Biochemist: The target is a DUF4258 domain-containing protein from a Chloroflexota bacterium.

Target sequence: MELDYSDHALFRMRRRLISAESVEAVVDAPGLRVPDRNDPTIERFFGRYSLDDDRVLRVAVNTTASPWRIVTVFFDHRMRGRL

Starting nanobody, numbered sequentially along the chain: QVQLVESGGGSVQAGGSLRLSCAASGSISSFLAVGWFRQAPGKEREGVAALVPGDGNTYYADSVKGRFTVSLDNAKNTVYLQMNSLKPEDTALYYCAAEQPRSGGPGRRLLTTYWGQGTQVTVSA

Here is the predicted structure of the unmutated complex.
Amino acid sequence: MELDYSDHALFRMRRRLISAESVEAVVDAPGLRVPDRNDPTIERFFGRYSLDDDRVLRVAVNTTASPWRIVTVFFDHRMRGRL
Amino acid sequence: QVQLVESGGGSVQAGGSLRLSCAASGSISSFLAVGWFRQAPGKEREGVAALVPGDGNTYYADSVKGRFTVSLDNAKNTVYLQMNSLKPEDTALYYCAAEQPRSGGPGRRLLTTYWGQGTQVTVSA
């Protein structure tokens, strides 16, 4: 899967030391995928950061773009241990 | 294809220093980010430090701030991690990583991530 990275997403990934590989893994096989409540072009993808890690990565994706565009990324502490 | 080769790992007592090197086969100035990750036995792989070649900005995990410094030598096409005041919890396999942008068409930016094979750092009490 090819993903288009916004400048905002890249900034957050650098600040949190999150690799593009981790983002792609979550988008390709999310534990949870739900529409954004406020923006119909956005879906939220949730997945474990790694198999040995209970932290959950939250990825906001514009799924109406081609390729899909990564809008923002961060660790969602409320989801920790739930996926 | 870009190849990354780490070196400079070894064993050191707590409080000591090591400098890791990551030599790249491609131009490091073309990367959006270069940096270091580490994985200790029984723990998740974690980001340690990153450098953005385009503006020189650096980023660090909270656990290493003030002790580790990432730097770049463009002439040698090499990224360094200077590790000072080492602690036993810094023991891990350290990986160099680089993110290269490529065009996905007009206005689109895709990424390819390259990883080195890792260099072991062991810090004894």

Structural biologist: All structures and effects here are predictions, with no binding measurements behind them.

Biochemist: The first round is A50L, in the binder's CDR2. What does the alanine touch?

Structural biologist: It only grazes target L17. With the change, the modelled interface improves. Leucine rests against L17, probably because its longer nonpolar side chain spans a gap that alanine leaves. This becomes the current lead.

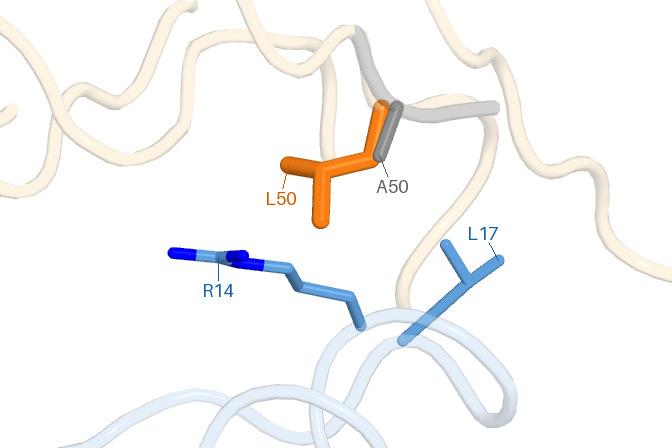
A50L beside target R14 and L17, with the old side chain gray, the new one orange and target residues blue. Each close-up shows one of several predicted models, with close polar atoms joined by dashes; the text follows the consensus of the predictions, so the two can differ.

Biochemist: What about A33Q in CDR1?

Structural biologist: A33 sits at the edge of target R14's reach, and replacing it is expected to hurt. Glutamine hydrogen-bonds to R14, and binder L110 and L111 gain contacts, but binder E44 and R109 lose hydrogen bonds to the backbone of target L51 and Y5. Those losses may outweigh the gains.

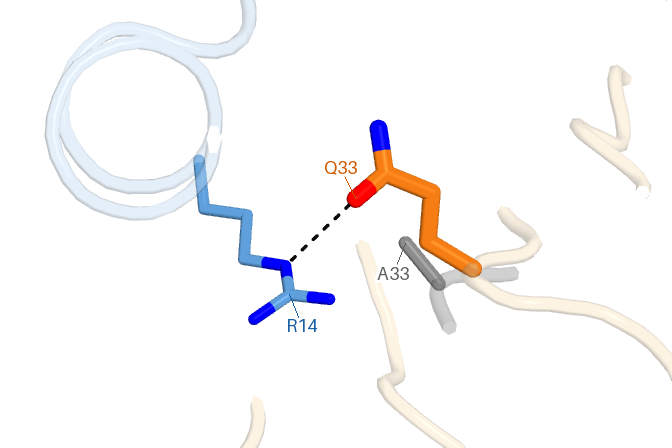
A33Q with target R14.

Biochemist: And Y59K, E99V and T113I together?

Structural biologist: Y59 in CDR2 lies against target R14 and R15. In CDR3, E99 hydrogen-bonds to the backbone of target A20, which T113 brushes. Predicted affinity is far lower, and no reliable binding pose emerges. Valine cannot make glutamate's side-chain hydrogen bond, but the blame can't be divided from this round.

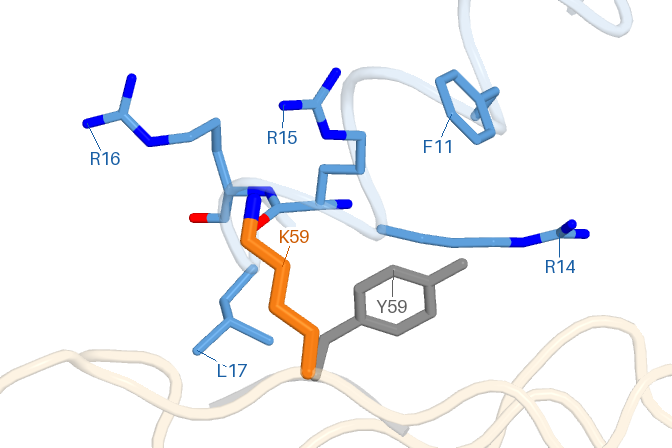
Y59K laid onto the earlier design's pose, with target F11, R14, R15, R16 and L17.

Biochemist: How does L32F fare in CDR1?

Structural biologist: L32 hydrogen-bonds through its backbone to target R14. The modelled interface deteriorates sharply. The ring meets target L10 and R14, but that bond goes, as do E44's hold on target L51 and an R109 bond to target Y5. The ring may fit poorly in this pose.

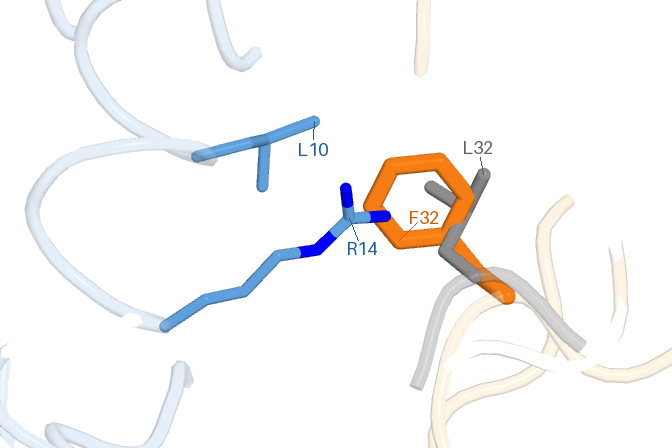
L32F with target L10 and R14.

Biochemist: And L32K, at the same position?

Structural biologist: Replacing that backbone-bonded leucine with lysine is computed to be strongly unfavorable. The bond to target R14 survives, yet E44 and R109 again lose hydrogen bonds. A positive charge near R14 may add to the trouble.

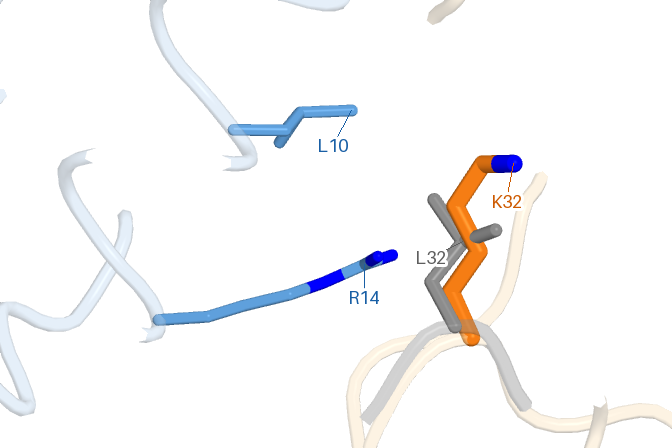
L32K with target L10 and R14.

Biochemist: What does Y59K do alone?

Structural biologist: It removes the ring lying on target R14 and R15, and is expected to hurt badly. The binder has no dependable placement. Tyrosine can lie flat against arginines, whereas lysine probably repels them.

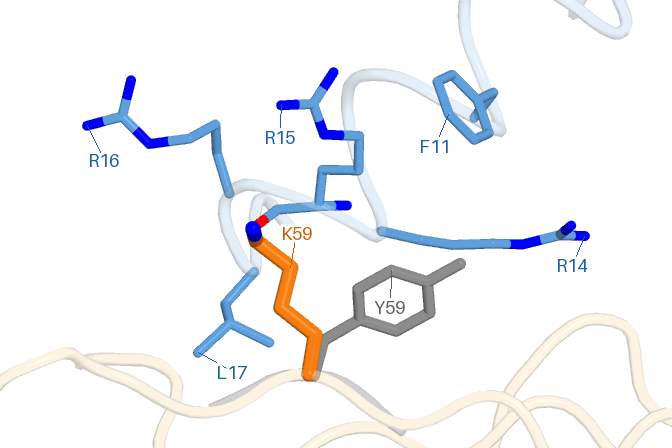
Y59K laid onto the earlier design's pose, near target F11, R14, R15, R16 and L17.

Biochemist: And Y59R?

Structural biologist: The same tyrosine contacts are at stake, and predicted affinity is again much lower. The pose is uncertain, consistent with this arginine patch disfavoring another positive charge.

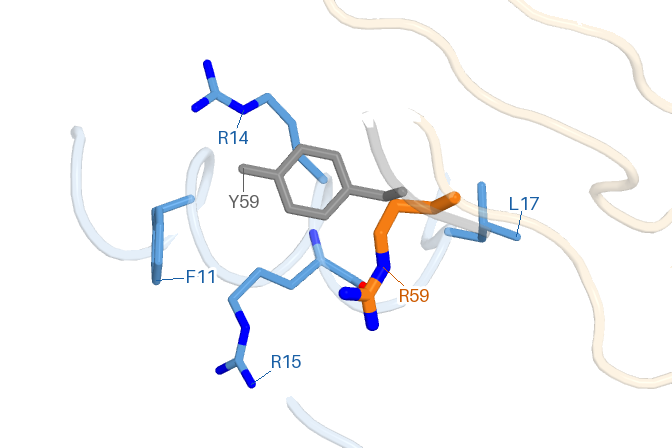
Y59R with target F11, R14, R15 and L17.

Biochemist: Next, L32F, A33Q and T113I in one design?

Structural biologist: L32 has its backbone bond to target R14, while A33 and T113 just skim target R14 and A20. The combination is computed to be highly unfavorable, with no trustworthy pose to read contacts from. Two of these changes were already unfavorable separately.

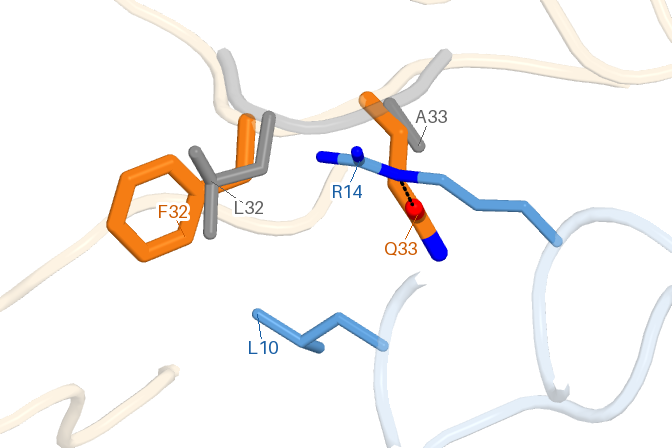
L32F and A33Q with target L10 and R14.

Biochemist: What happens with G107S in CDR3?

Structural biologist: G107 makes only glancing contact with target D4 and R69. The modelled interface deteriorates severely, leaving no settled pose. Contacts don't explain it; perhaps the loop needs a backbone shape that glycine adopts most easily.

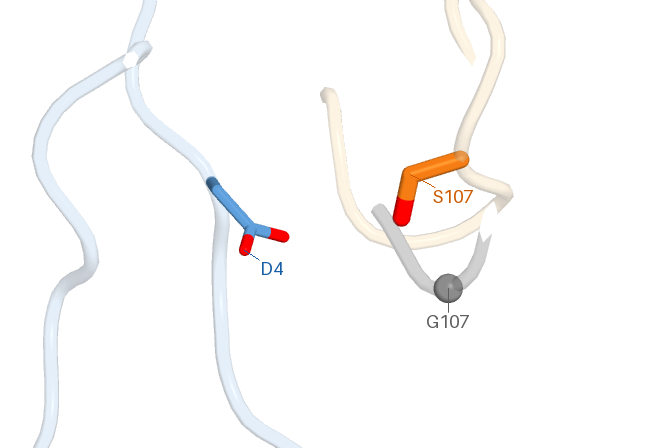
G107S laid onto the earlier design's pose, with target D4.

Biochemist: And G107R?

Structural biologist: Replacing that lightly touching glycine is expected to hurt here too, though less than with serine. Arginine hardly engages target D4 or R69, and binder R109 loses a bond to target Y5. Since the larger residue costs less, lost flexibility seems likelier than simple crowding.

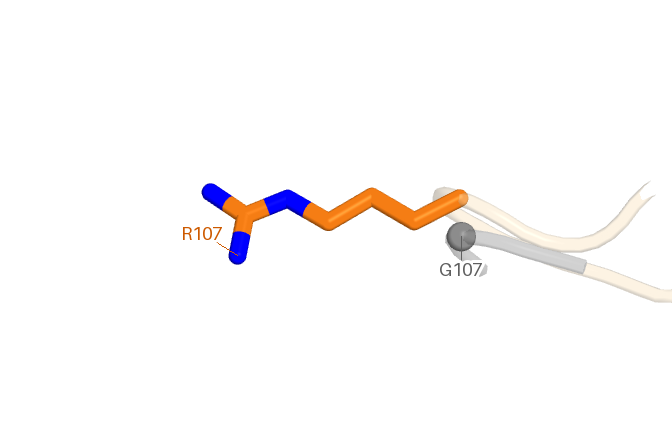
G107R, with no target residue close enough to draw.

Biochemist: What about F31L, Y59K and T113I?

Structural biologist: F31 in CDR1 has no steady target contact, Y59 leans on target R14 and R15, and T113 grazes target A20. Predicted affinity is far lower, and the placement is unreliable. Y59K does that by itself, so we learn little about the other two.

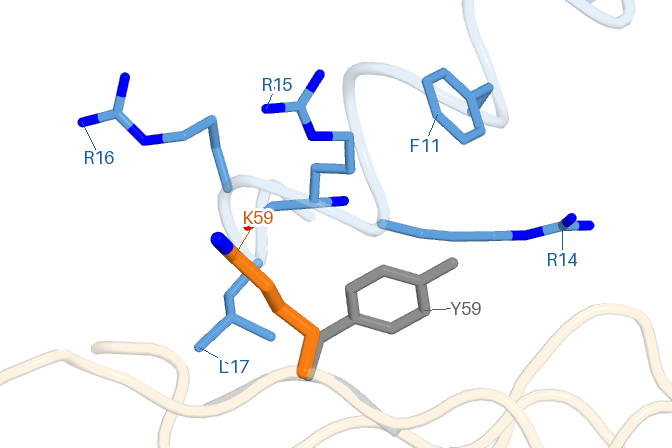
Y59K laid onto the earlier design's pose, beside target F11, R14, R15, R16 and L17.

Biochemist: How about L32V?

Structural biologist: Leucine's contact is still the backbone bond to target R14. Valine is computed to be unfavorable. It keeps that bond, but binder R108 comes off target P67. Leucine's shape may help seat the loops in this pose, though the contacts don't show how. The current lead still carries only A50L.

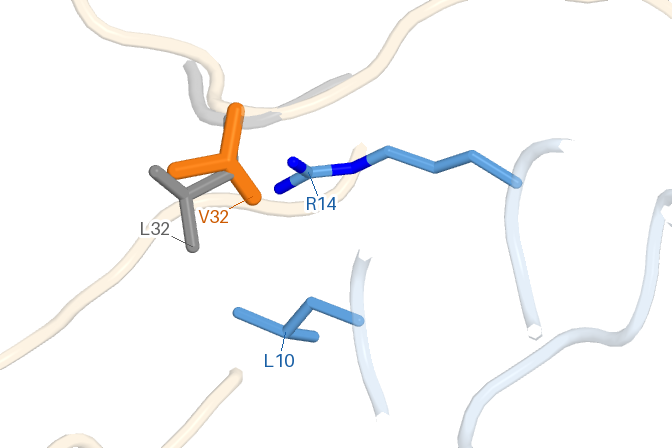
L32V with target L10 and R14.

Biochemist: And L32F, Y59K and T113I together?

Structural biologist: L32 bonds to target R14, Y59 covers target R14 and R15, and T113 skims target A20. The modelled interface improves, and the pose shifts. F32 now nestles against target L10, M13 and R14. K59 lies along target L17 and Y49, albeit near the like charge of target R55, and I113 meets target A20, E21 and E24. Binder F37 moves from target S19 to E21, binder L50 and N57 gain contacts, and binder E44 lets go of target S50 and L51.

L32F and Y59K were each strongly unfavorable alone, so the shift probably gives them surroundings that suit them. No single change earns the credit, and all three join the current lead.

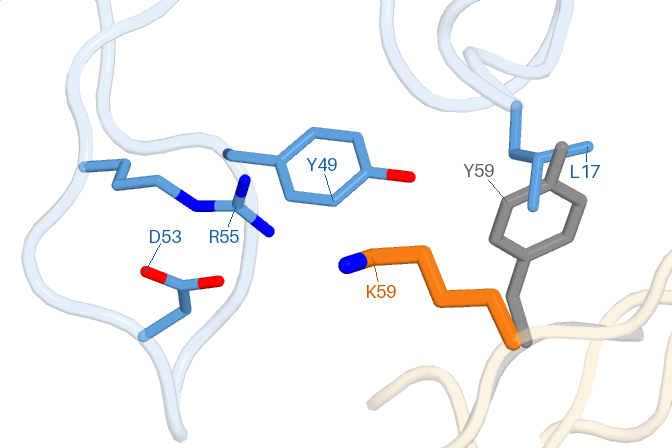
Y59K, with the old binder laid onto the new pose, and target L17, Y49, D53 and R55.

Biochemist: From there, what does L110W do in CDR3?

Structural biologist: L110 rests on target E2. Predicted affinity is much lower with tryptophan. It keeps E2 and reaches target P67, but binder I113 loses target E24. The bulky ring may push the loop out of place.

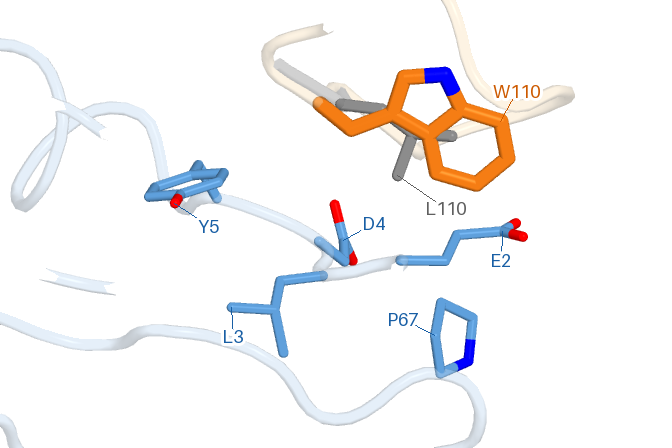
L110W with target E2, L3, D4, Y5 and P67.

Biochemist: And V52D, N57F and R108K?

Structural biologist: In CDR2, V52 contacts target R14 and L17, and N57 also touches L17. In CDR3, R108 lies on target D4 and hydrogen-bonds to the backbone of target S66. The set is expected to hurt greatly, and no credible pose remains. A charge against L17 or the loss of arginine's bond could matter, but neither is isolated.

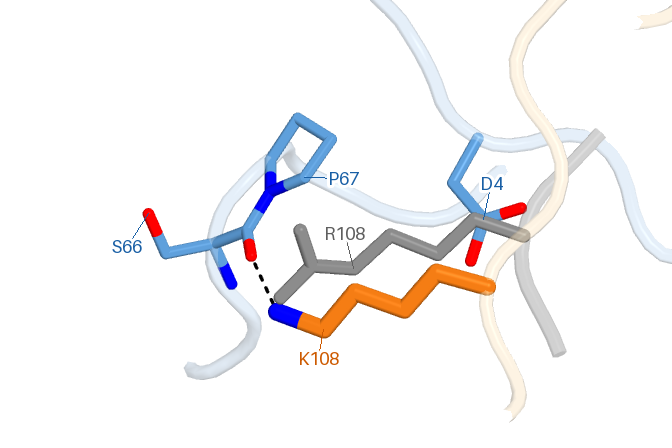
R108K with target D4, S66 and P67.

Biochemist: What about A33Q on the current lead?

Structural biologist: In this pose, A33 has no steady target contact. The change is computed to be favorable and is kept. Glutamine hydrogen-bonds to the backbone of target M13 and I18 and lies against target L17, while binder L50 gains target L51. Earlier, glutamine reached R14 instead, so the shift seems to have brought better partners within range.

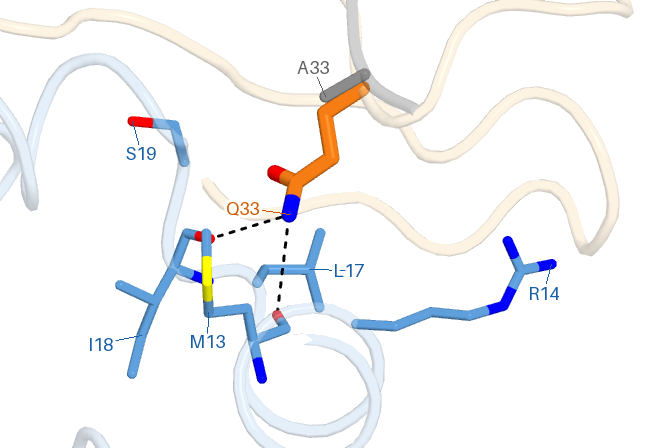
A33Q with target M13, R14, L17, I18 and S19.

Biochemist: Which design is best overall?

Structural biologist: That one, carrying L32F, A33Q, A50L, Y59K and T113I. Its predicted affinity is far higher than the starting design's, and its interface is modelled with confidence.

Final sequence: QVQLVESGGGSVQAGGSLRLSCAASGSISSFFQVGWFRQAPGKEREGVALLVPGDGNTKYADSVKGRFTVSLDNAKNTVYLQMNSLKPEDTALYYCAAEQPRSGGPGRRLLTIYWGQGTQVTVSA

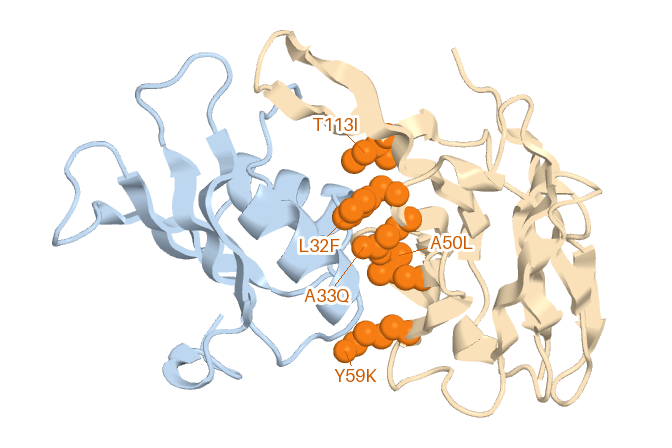
The whole final complex, target pale blue and binder pale orange, with side chains that differ from the start as orange spheres.

Biochemist: So what does this target want from a binder?

Structural biologist: The predictions favor nonpolar cover for target L10, M13 and L17, from an aromatic ring at binder position 32 and aliphatic side chains at 50 and 52. Glutamine at 33 satisfies the nearby target backbone. Around target A20 and E21, the favored design places isoleucine at 113, a hydrogen-bonding glutamate at 99, and framework F37 and W115.

It also retains complementary charges: binder R45, R102 and R109 pair with target E21, E2 and D7, and binder D55 with target R14. Binder R108 and R109 hydrogen-bond to the target backbone at S66 and Y5, though none of these pairings was tested singly.

The predictions argue against replacing binder G107, putting tryptophan at 110, or pointing positive charges at target R14 and R15. Above all, they favor choosing positions 32, 33 and 59 together with 113, because F32, Q33 and K59 look favorable only in the shifted pose.